# Side-chain swaps in an antibody against a CARDB domain-containing protein

The antibody Fv studied here covers a surface of a CARDB domain-containing protein made mostly of β-strands, with a few loop residues alongside. The patch offers aromatic rings, charged side chains and backbone groups available for hydrogen bonding. All structures and effects described here come from a structural model and are plausible predictions, untested by experiment.

Target sequence: MSKVLFIDTKTELTLAPGATVHGWWNNASPFNAVWDAQAVPFATGSTATGFNQDTSLEVTRVWRHYTVTEVKPFPQSQTVDTKDETEIHYEVKNIGNSVAKFHVVLSAIYE

Starting antibody: VH: QVELVQSGAEVKKPGESLKISCKGSGYTFTDYQIGWVRQAPGKGLEWMGIIFPDDSNTRYSPSFQGQVTISADKSISTAYLQWSSLKASDTAMYYCARGPQNHTLSKFDYWGQGTLVTVSS VL: DIALTQPASVSGSPGQSITISCTGTSSDVREDYPFSWYQQHPGKAPKLMIYEDSLRPSGVSNRFSGSKSGNTASLTISGLQAEDEADYYCSSEAIYPPRLVFGGGTKLTVL

Folding the sequences together gives this model.
Amino acid sequence: MSKVLFIDTKTELTLAPGATVHGWWNNASPFNAVWDAQAVPFATGSTATGFNQDTSLEVTRVWRHYTVTEVKPFPQSQTVDTKDETEIHYEVKNIGNSVAKFHVVLSAIYE
Amino acid sequence: QVELVQSGAEVKKPGESLKISCKGSGYTFTDYQIGWVRQAPGKGLEWMGIIFPDDSNTRYSPSFQGQVTISADKSISTAYLQWSSLKASDTAMYYCARGPQNHTLSKFDYWGQGTLVTVSS
Amino acid sequence: DIALTQPASVSGSPGQSITISCTGTSSDVREDYPFSWYQQHPGKAPKLMIYEDSLRPSGVSNRFSGSKSGNTASLTISGLQAEDEADYYCSSEAIYPPRLVFGGGTKLTVL
Repeated sequence: MSKVLFIDTKTELTLAPGATVHGWWNNASPFNAVWDAQAVPFATGSTATGFNQDTSLEVTRVWRHYTVTEVKPFPQSQTVDTKDETEIHYEVKNIGNSVAKFHVVLSAIYE
Repeated sequence: QVELVQSGAEVKKPGESLKISCKGSGYTFTDYQIGWVRQAPGKGLEWMGIIFPDDSNTRYSPSFQGQVTISADKSISTAYLQWSSLKASDTAMYYCARGPQNHTLSKFDYWGQGTLVTVSS
Repeated sequence: DIALTQPASVSGSPGQSITISCTGTSSDVREDYPFSWYQQHPGKAPKLMIYEDSLRPSGVSNRFSGSKSGNTASLTISGLQAEDEADYYCSSEAIYPPRLVFGGGTKLTVL
């Protein structure tokens, strides 16, 4: 049975026409999931009083970055464990004609 | 009235440890990142890295990875920059600065007053 | 190497307009990524003047404007005043690995 995880970064980002922003999310778990990113504009007045501009945002890239770290489970251990850390990186481009304000929501599908 | 107040100037010898601080006020500290920027005497600005105080996530410039430790104590709205063993080349002004909440590399809208660190024998 | 190149100095007379350039010199600095500009008076912390290539923070005079063409960002100061004499730094992201970079700085002298 597939499971779904949502992560709303909740941070207001501002992006001029034609500009791109790069961001990431650490400790992305489960690491075997399929990740996606969505740009959610504040165009309909959720938190931005008087904001009512036509905005157009494109998620141009989503990718994973892996780091593998060896750790000893205790100081005198003759064995090491591994710790896998995954970051999810994204780019959002403003392909519209107005300054955009938005936040990023990440989703993961996994088993 | 967002404000970042840094600890006072330091005079140290090579090999000594040091931890300098940056206290944020006038905003929700865990909503924003703190970056550290070095400026050697008569030189330009160098980005050292950032911390996201809410989860202690850090990102370092490759030039400073393993050379310094960036940390934060969100219970007292304070970020830190720390050396285990200072070198003469660490003599510089060190600024903290506030950036966006998310894990992005963006603008610094508010800056501390700077902490001058002098390392000499 | 240097990822953002600025002229070492520029000068102008009161009332003139001047432009400071900032050029990405590495493929690591993407044209789509936003540029910021900082003003630093002697002995003072930097102050954000422009972000997202062309946006001004609240409280920054409209005499300061930013633009970008290709891999070159520009800061223009119109109606030059003595108080504008300072060092100016551009900033953008370099992506391999992700890091913020500053240009070498430009000293503006008002004659």

Antibody residues carry the label VH or VL, and numbering runs sequentially along each chain. At the start, VH lies over target T11, W24, N26 and E87, while VL covers target L15, T20, H22 and E91. Each mutant is made from, and compared with, the best design so far.

## VH N102R and VH T104N

Both swaps lie in CDR-H3, where VH N102 rests against target T11 and VH T104 only brushes target L13 and the strand from V21 to W24. The mutant ranks about the same and is not kept. VH R102 and VH N104 form backbone hydrogen bonds with target W24 and H22, respectively, but these and other new contacts bring no net predicted gain.

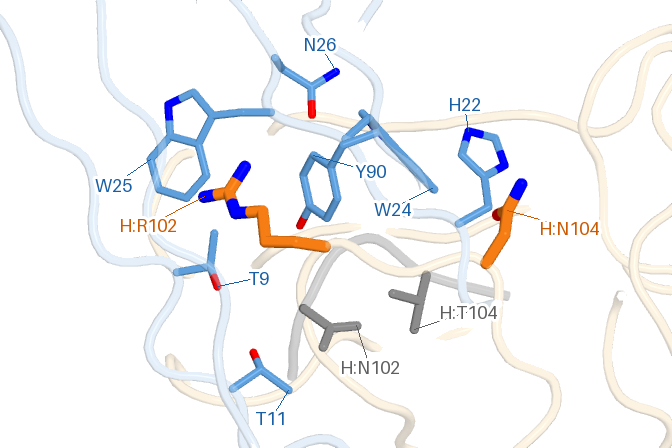
VH N102R and T104N near target T11, H22, W24 and W25, with old side chains in gray, new ones in orange and target residues in blue. Each close-up shows one of several predicted models, with close polar atoms joined by dashes; the description keeps to bonds found in a majority of the models.

## VL Y33K

VL Y33 in CDR-L1 lies against target T20, H22 and E91 and hydrogen-bonds to E91. Lysine here is expected to reduce affinity. It forms a salt bridge with target E91, which apparently cannot make up for the broad packing of the tyrosine ring.

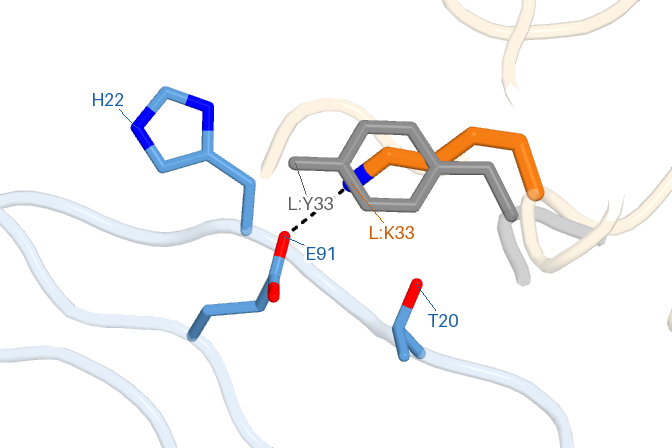
VL Y33K beside target T20, H22 and E91.

## VH R59Y

In CDR-H2, VH R59 leans on target W24 and forms a salt bridge with target E87. The tyrosine mutant is predicted to bind worse. The model cannot place it reliably, so its contacts are unknown, though loss of the charge pair is a plausible cause.

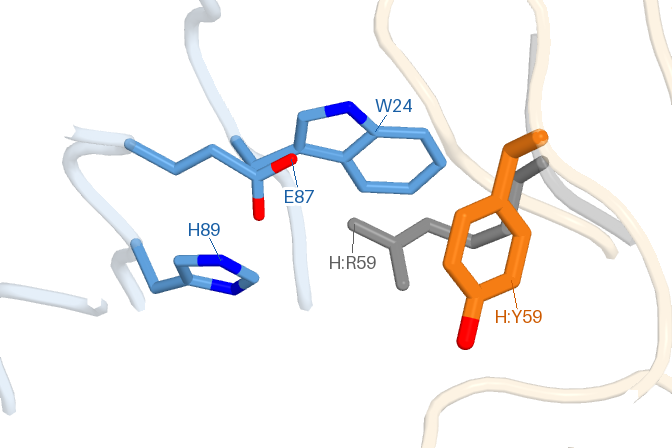
VH R59Y, overlaid on the earlier design's pose, with target W24, E87 and H89.

## VL E52Y

This swap replaces a CDR-L2 glutamate that touches target L15. The mutant ranks lower. No dependable binding geometry emerges, so crowding by the larger ring is only a possibility.

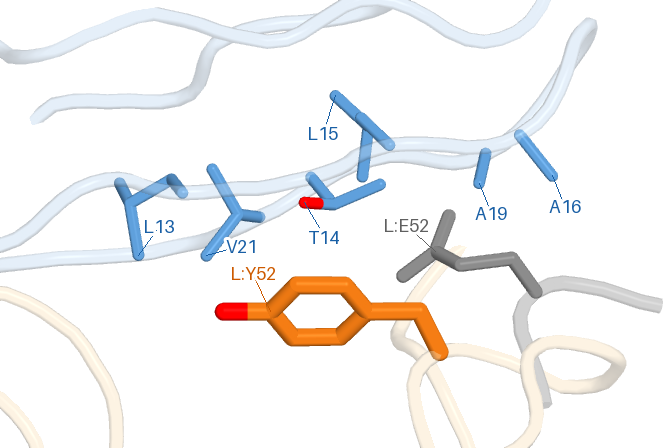
VL E52Y near target T14, L15 and A16.

## VH R59F

Phenylalanine now replaces the arginine that spans target W24 and E87. The result is a poorer predicted binder. VH F59 packs against target W24 and N26, but the salt bridge is gone and VL Y33 loses its contact with target T20. Together with the tyrosine result, this suggests that an aromatic ring cannot stand in for the positive charge.

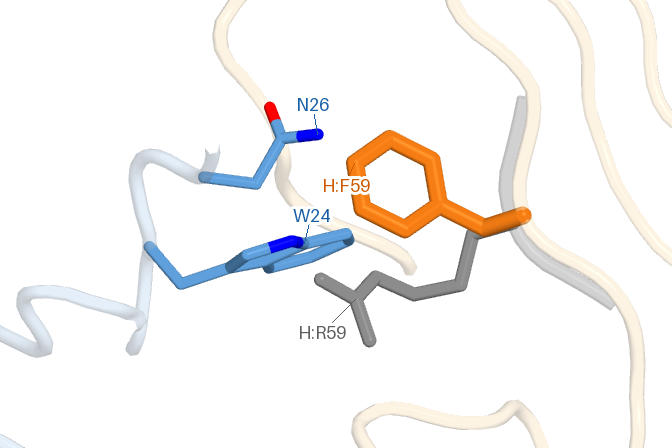
VH R59F with target W24 and N26, the old binder overlaid on the new pose.

## VH H103P

VH H103 in CDR-H3 pairs its backbone with that of target W24, packs against the same residue and hydrogen-bonds to target N26. Proline is expected to reduce affinity. The modelled complex is uncertain, but proline lacks an amide hydrogen and restricts the backbone, so it probably disturbs the pairing.

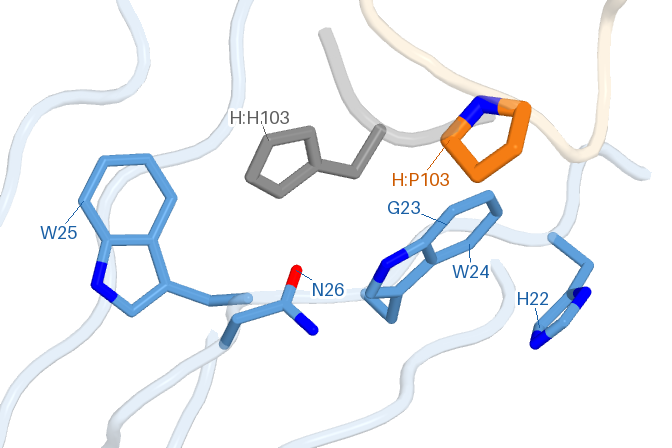
VH H103P, overlaid on the earlier design's pose, along target H22 to N26.

## VL E52G

Glycine removes the side chain with which VL E52 meets target L15. Predicted binding is essentially unchanged, and the swap is not carried forward. VL G52 just grazes target A16, while contacts appear elsewhere, including VL L55 with target T14. The glutamate seems dispensable, so the tyrosine result more likely reflects added bulk than lost charge.

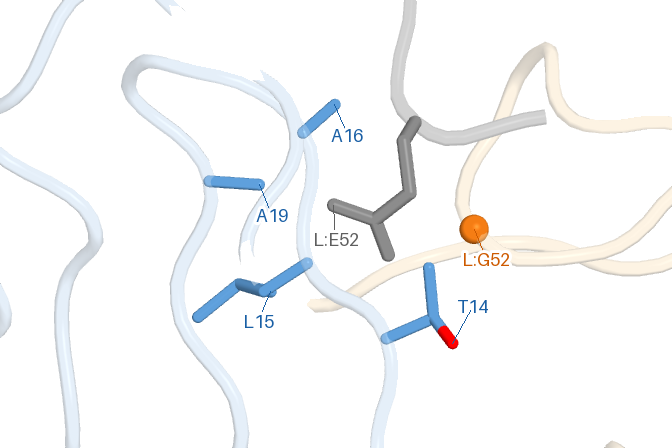
VL E52G beside target T14, L15, A16 and A19.

## VH N102D and VL L55Y

VH N102 touches target T11, and VL L55 in CDR-L2 touches target V99. With both swapped, the antibody is predicted to bind worse. Its placement is too uncertain for contacts to explain why, and neither the added charge nor the larger ring can be singled out.

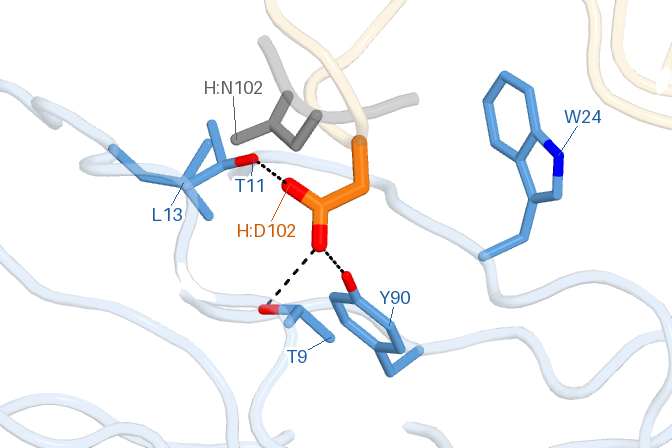
VH N102D among target T9, T11, L13, W24 and Y90.

## VL D32Y and VL E93S

VL D32 in CDR-L1 shares a backbone hydrogen bond with target T20, while VL E93 in CDR-L3 touches and hydrogen-bonds to target H22. The mutant ranks about level with the starting antibody, which remains the best design so far.

Neither new residue keeps a steady hold on the target. The antibody shifts and gains other contacts, including a hydrogen bond from VH R59 to target N26, which may offset the losses.

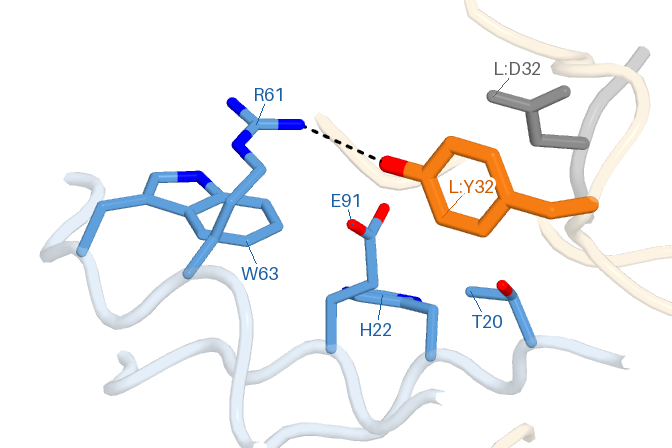
VL D32Y with target T20, H22 and E91, the old binder overlaid on the new pose.

## VH F52I and VH K107H

Neither VH F52 in CDR-H2 nor VH K107 in CDR-H3 contacts the target consistently. Swapping both is expected to enhance affinity, and this mutant becomes the best design so far.

VH I52 only skims target W24, and VH H107 makes no lasting contact. The gains lie elsewhere: VH Q101 meets target L13, VH H103 meets target W25, and VL D32 adds a hydrogen bond to target T20. The swaps may help the loops settle, though their contributions cannot be separated.

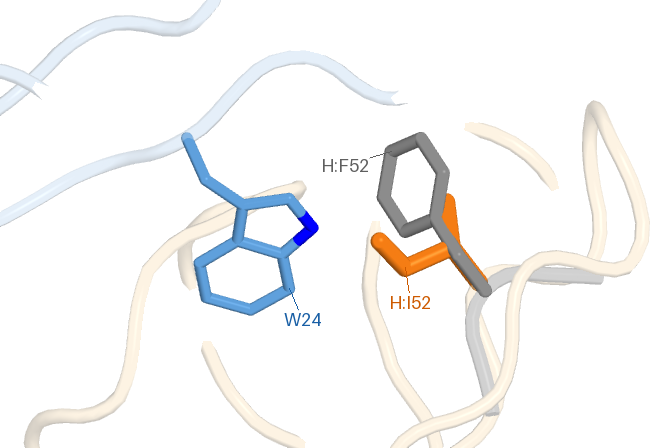
VH F52I next to target W24.

## VH R59S and VH H103T

VH R59 engages target W24 and E87, while VH H103 pairs with the backbone of target W24 and packs against W24 and W25. This mutant ranks far lower. The model finds no trustworthy arrangement for it, possibly because shortening both side chains strips packing from target W24 and removes the salt bridge too.

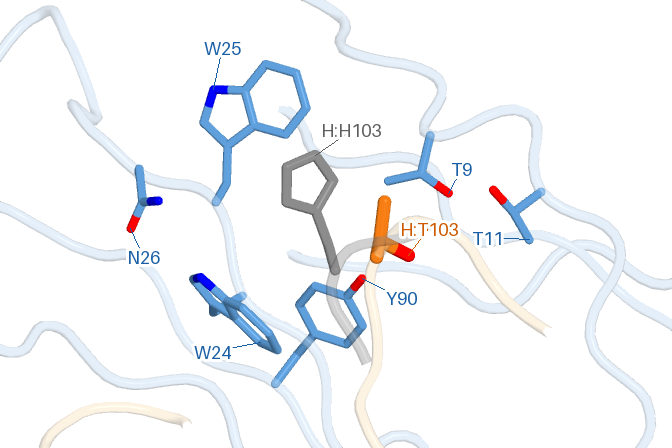
VH H103T near target W24, W25 and N26.

## VH I52Y

Tyrosine replaces the isoleucine that lightly touches target W24. The mutant is a poorer predicted binder, so isoleucine stays. VH Y52 makes fuller contact with target W24, yet VL D32 loses a hydrogen bond to target T20. A large ring here may disturb the fit across the interface.

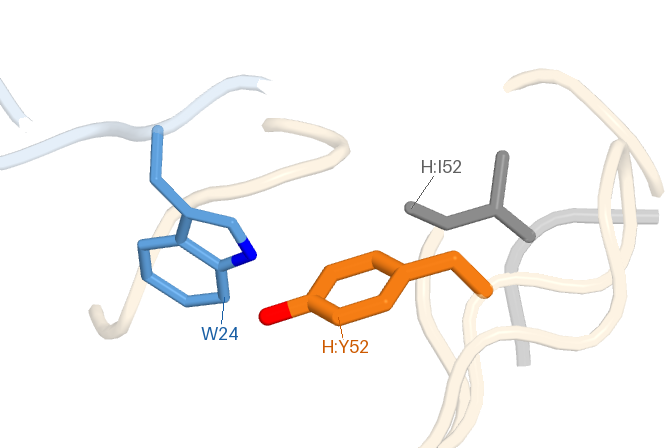
VH I52Y next to target W24.

## VH R59N and VL Y33T

These swaps replace the VH arginine at target W24 and E87 and the VL tyrosine at target T20 and E91. The mutant is predicted to bind far worse, and its contacts cannot be assigned with confidence. Both positions are sensitive to single swaps, so the large drop plausibly reflects weakening both chains' hold at once.

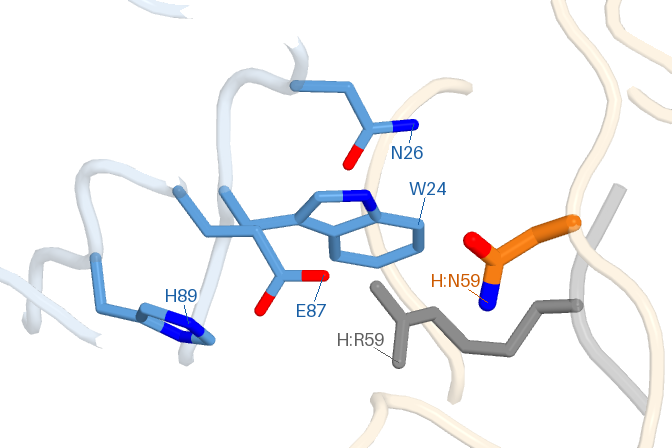
VH R59N with target W24, N26, E87 and H89.

## VH L105V and VL R30W

VH L105 in CDR-H3 sits against target W24. VL R30 in CDR-L1 forms a salt bridge with target E91 but also lies near the like charge of target R61. Together the swaps are expected to reduce affinity.

VH V105 still reaches target W24, VL W30 finds no stable partner, and VL D32 loses packing and a hydrogen bond at target T20. The tryptophan may unsettle CDR-L1, although the shorter valine could also contribute.

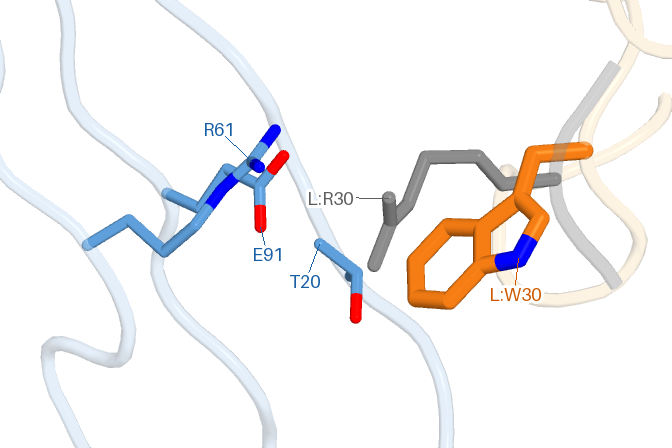
VL R30W near target T20, R61 and E91.

## VH T104S

In the best design so far, VH T104 rests on target V21. Serine leaves predicted affinity about the same and is not retained. It hydrogen-bonds to the backbone of target H22, perhaps compensating for the packing lost with threonine's methyl group.

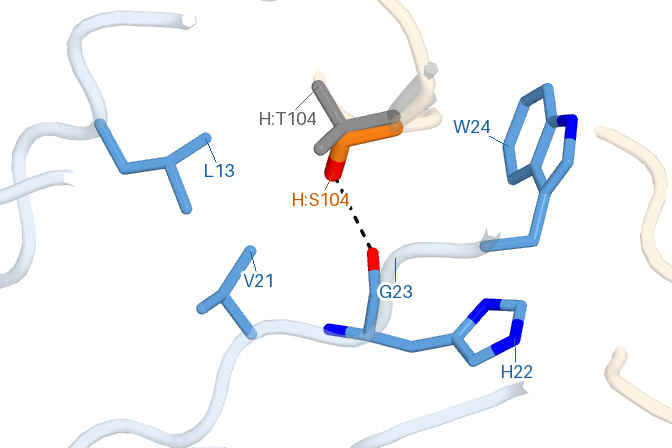
VH T104S beside target L13 and V21 to W24.

## VL R30K and VL D53F

VL R30 lies near both the attracting E91 and the repelling R61 of the target, while VL D53 in CDR-L2 has no regular target contact. The mutant is a better predicted binder, and both swaps are carried forward.

VL F53 packs against target A19, and VL K30 shows neither the salt bridge nor the close repulsion. The new hydrophobic contact, the relief of repulsion, or both may outweigh the lost bridge and some lost packing at target T11, T20 and N26.

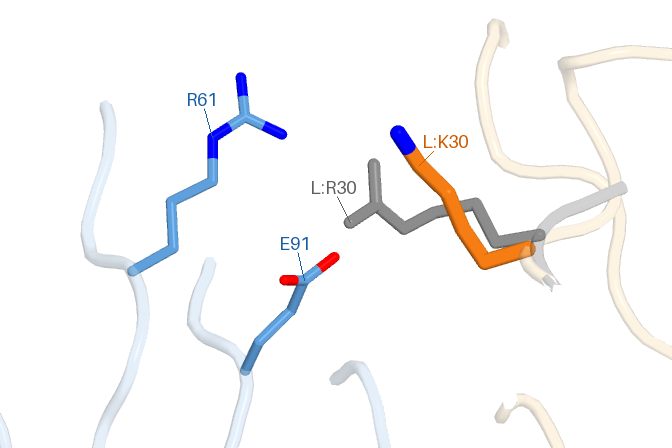
VL R30K with target R61 and E91.

## VL Y96P

VL Y96 in CDR-L3 hydrogen-bonds to target R61. The proline mutant ranks higher and becomes the best design so far.

VL P96 has no persistent target contact of its own. However, VL Y33 now touches target H22, VH N57 regains its packing against target N26, and VH Q101 hydrogen-bonds to the backbone of target T14, although VH H103 loses packing against target W24. Proline may hold CDR-L3 in a shape that seats the whole antibody better.

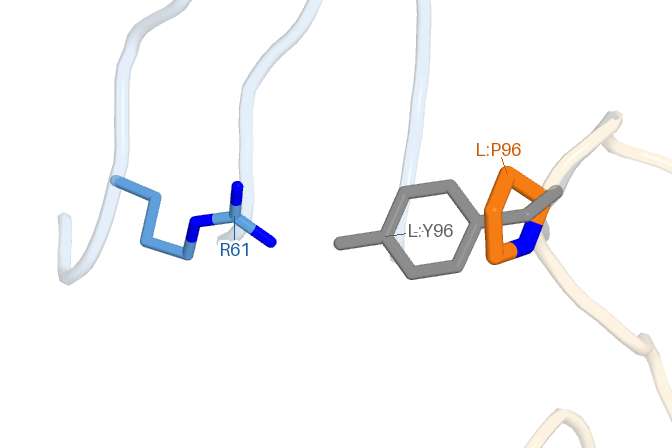
VL Y96P near target R61.

## What the predictions favor on this surface

The best design overall carries VH F52I and K107H with VL R30K, D53F and Y96P. It is predicted to bind far better than the starting antibody, and its interface is modelled with confidence.

Final sequence: VH: QVELVQSGAEVKKPGESLKISCKGSGYTFTDYQIGWVRQAPGKGLEWMGIIIPDDSNTRYSPSFQGQVTISADKSISTAYLQWSSLKASDTAMYYCARGPQNHTLSHFDYWGQGTLVTVSS VL: DIALTQPASVSGSPGQSITISCTGTSSDVKEDYPFSWYQQHPGKAPKLMIYEFSLRPSGVSNRFSGSKSGNTASLTISGLQAEDEADYYCSSEAIPPPRLVFGGGTKLTVL

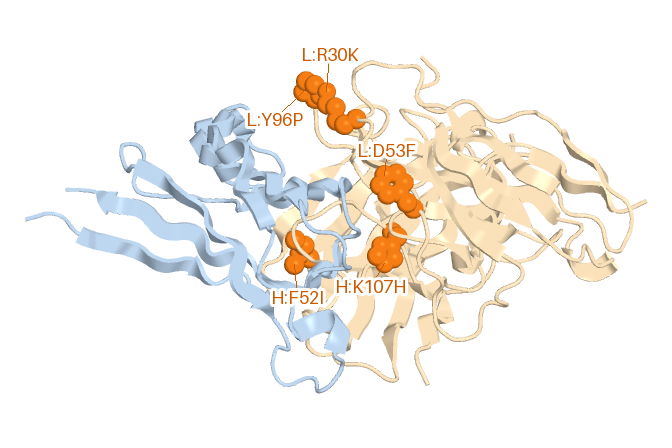
The final complex, with the target in pale blue, the antibody in pale orange and side chains that differ from the start as orange spheres.

The predictions favor a binder that surrounds target W24 and H22 and pairs with the backbone of their strand. VH I50, R59 and L105 pack around the tryptophan, while VH H103 bonds to its backbone. VL Y33, E93, I95 and P98 gather around the histidine.

The clearest side-chain preferences are for residues that combine packing with a polar bond: arginine at VH 59, reaching target E87, and tyrosine at VL 33, reaching target E91. Histidine is best retained at VH 103. There appears to be more freedom at VH 104, which accepts serine, and at VL 52, which accepts glycine.

Around this core, the model prefers isoleucine to tyrosine at VH 52 and proline to tyrosine at VL 96, even though tyrosine makes more direct contact in both places. It also favors phenylalanine at VL 53, over target A19, when paired with lysine at VL 30.

The swaps to avoid, on these predictions, are those that remove the charge at VH 59 or the ring at VL 33, put proline at VH 103, or place a bulky tyrosine at position 52 of either antibody chain.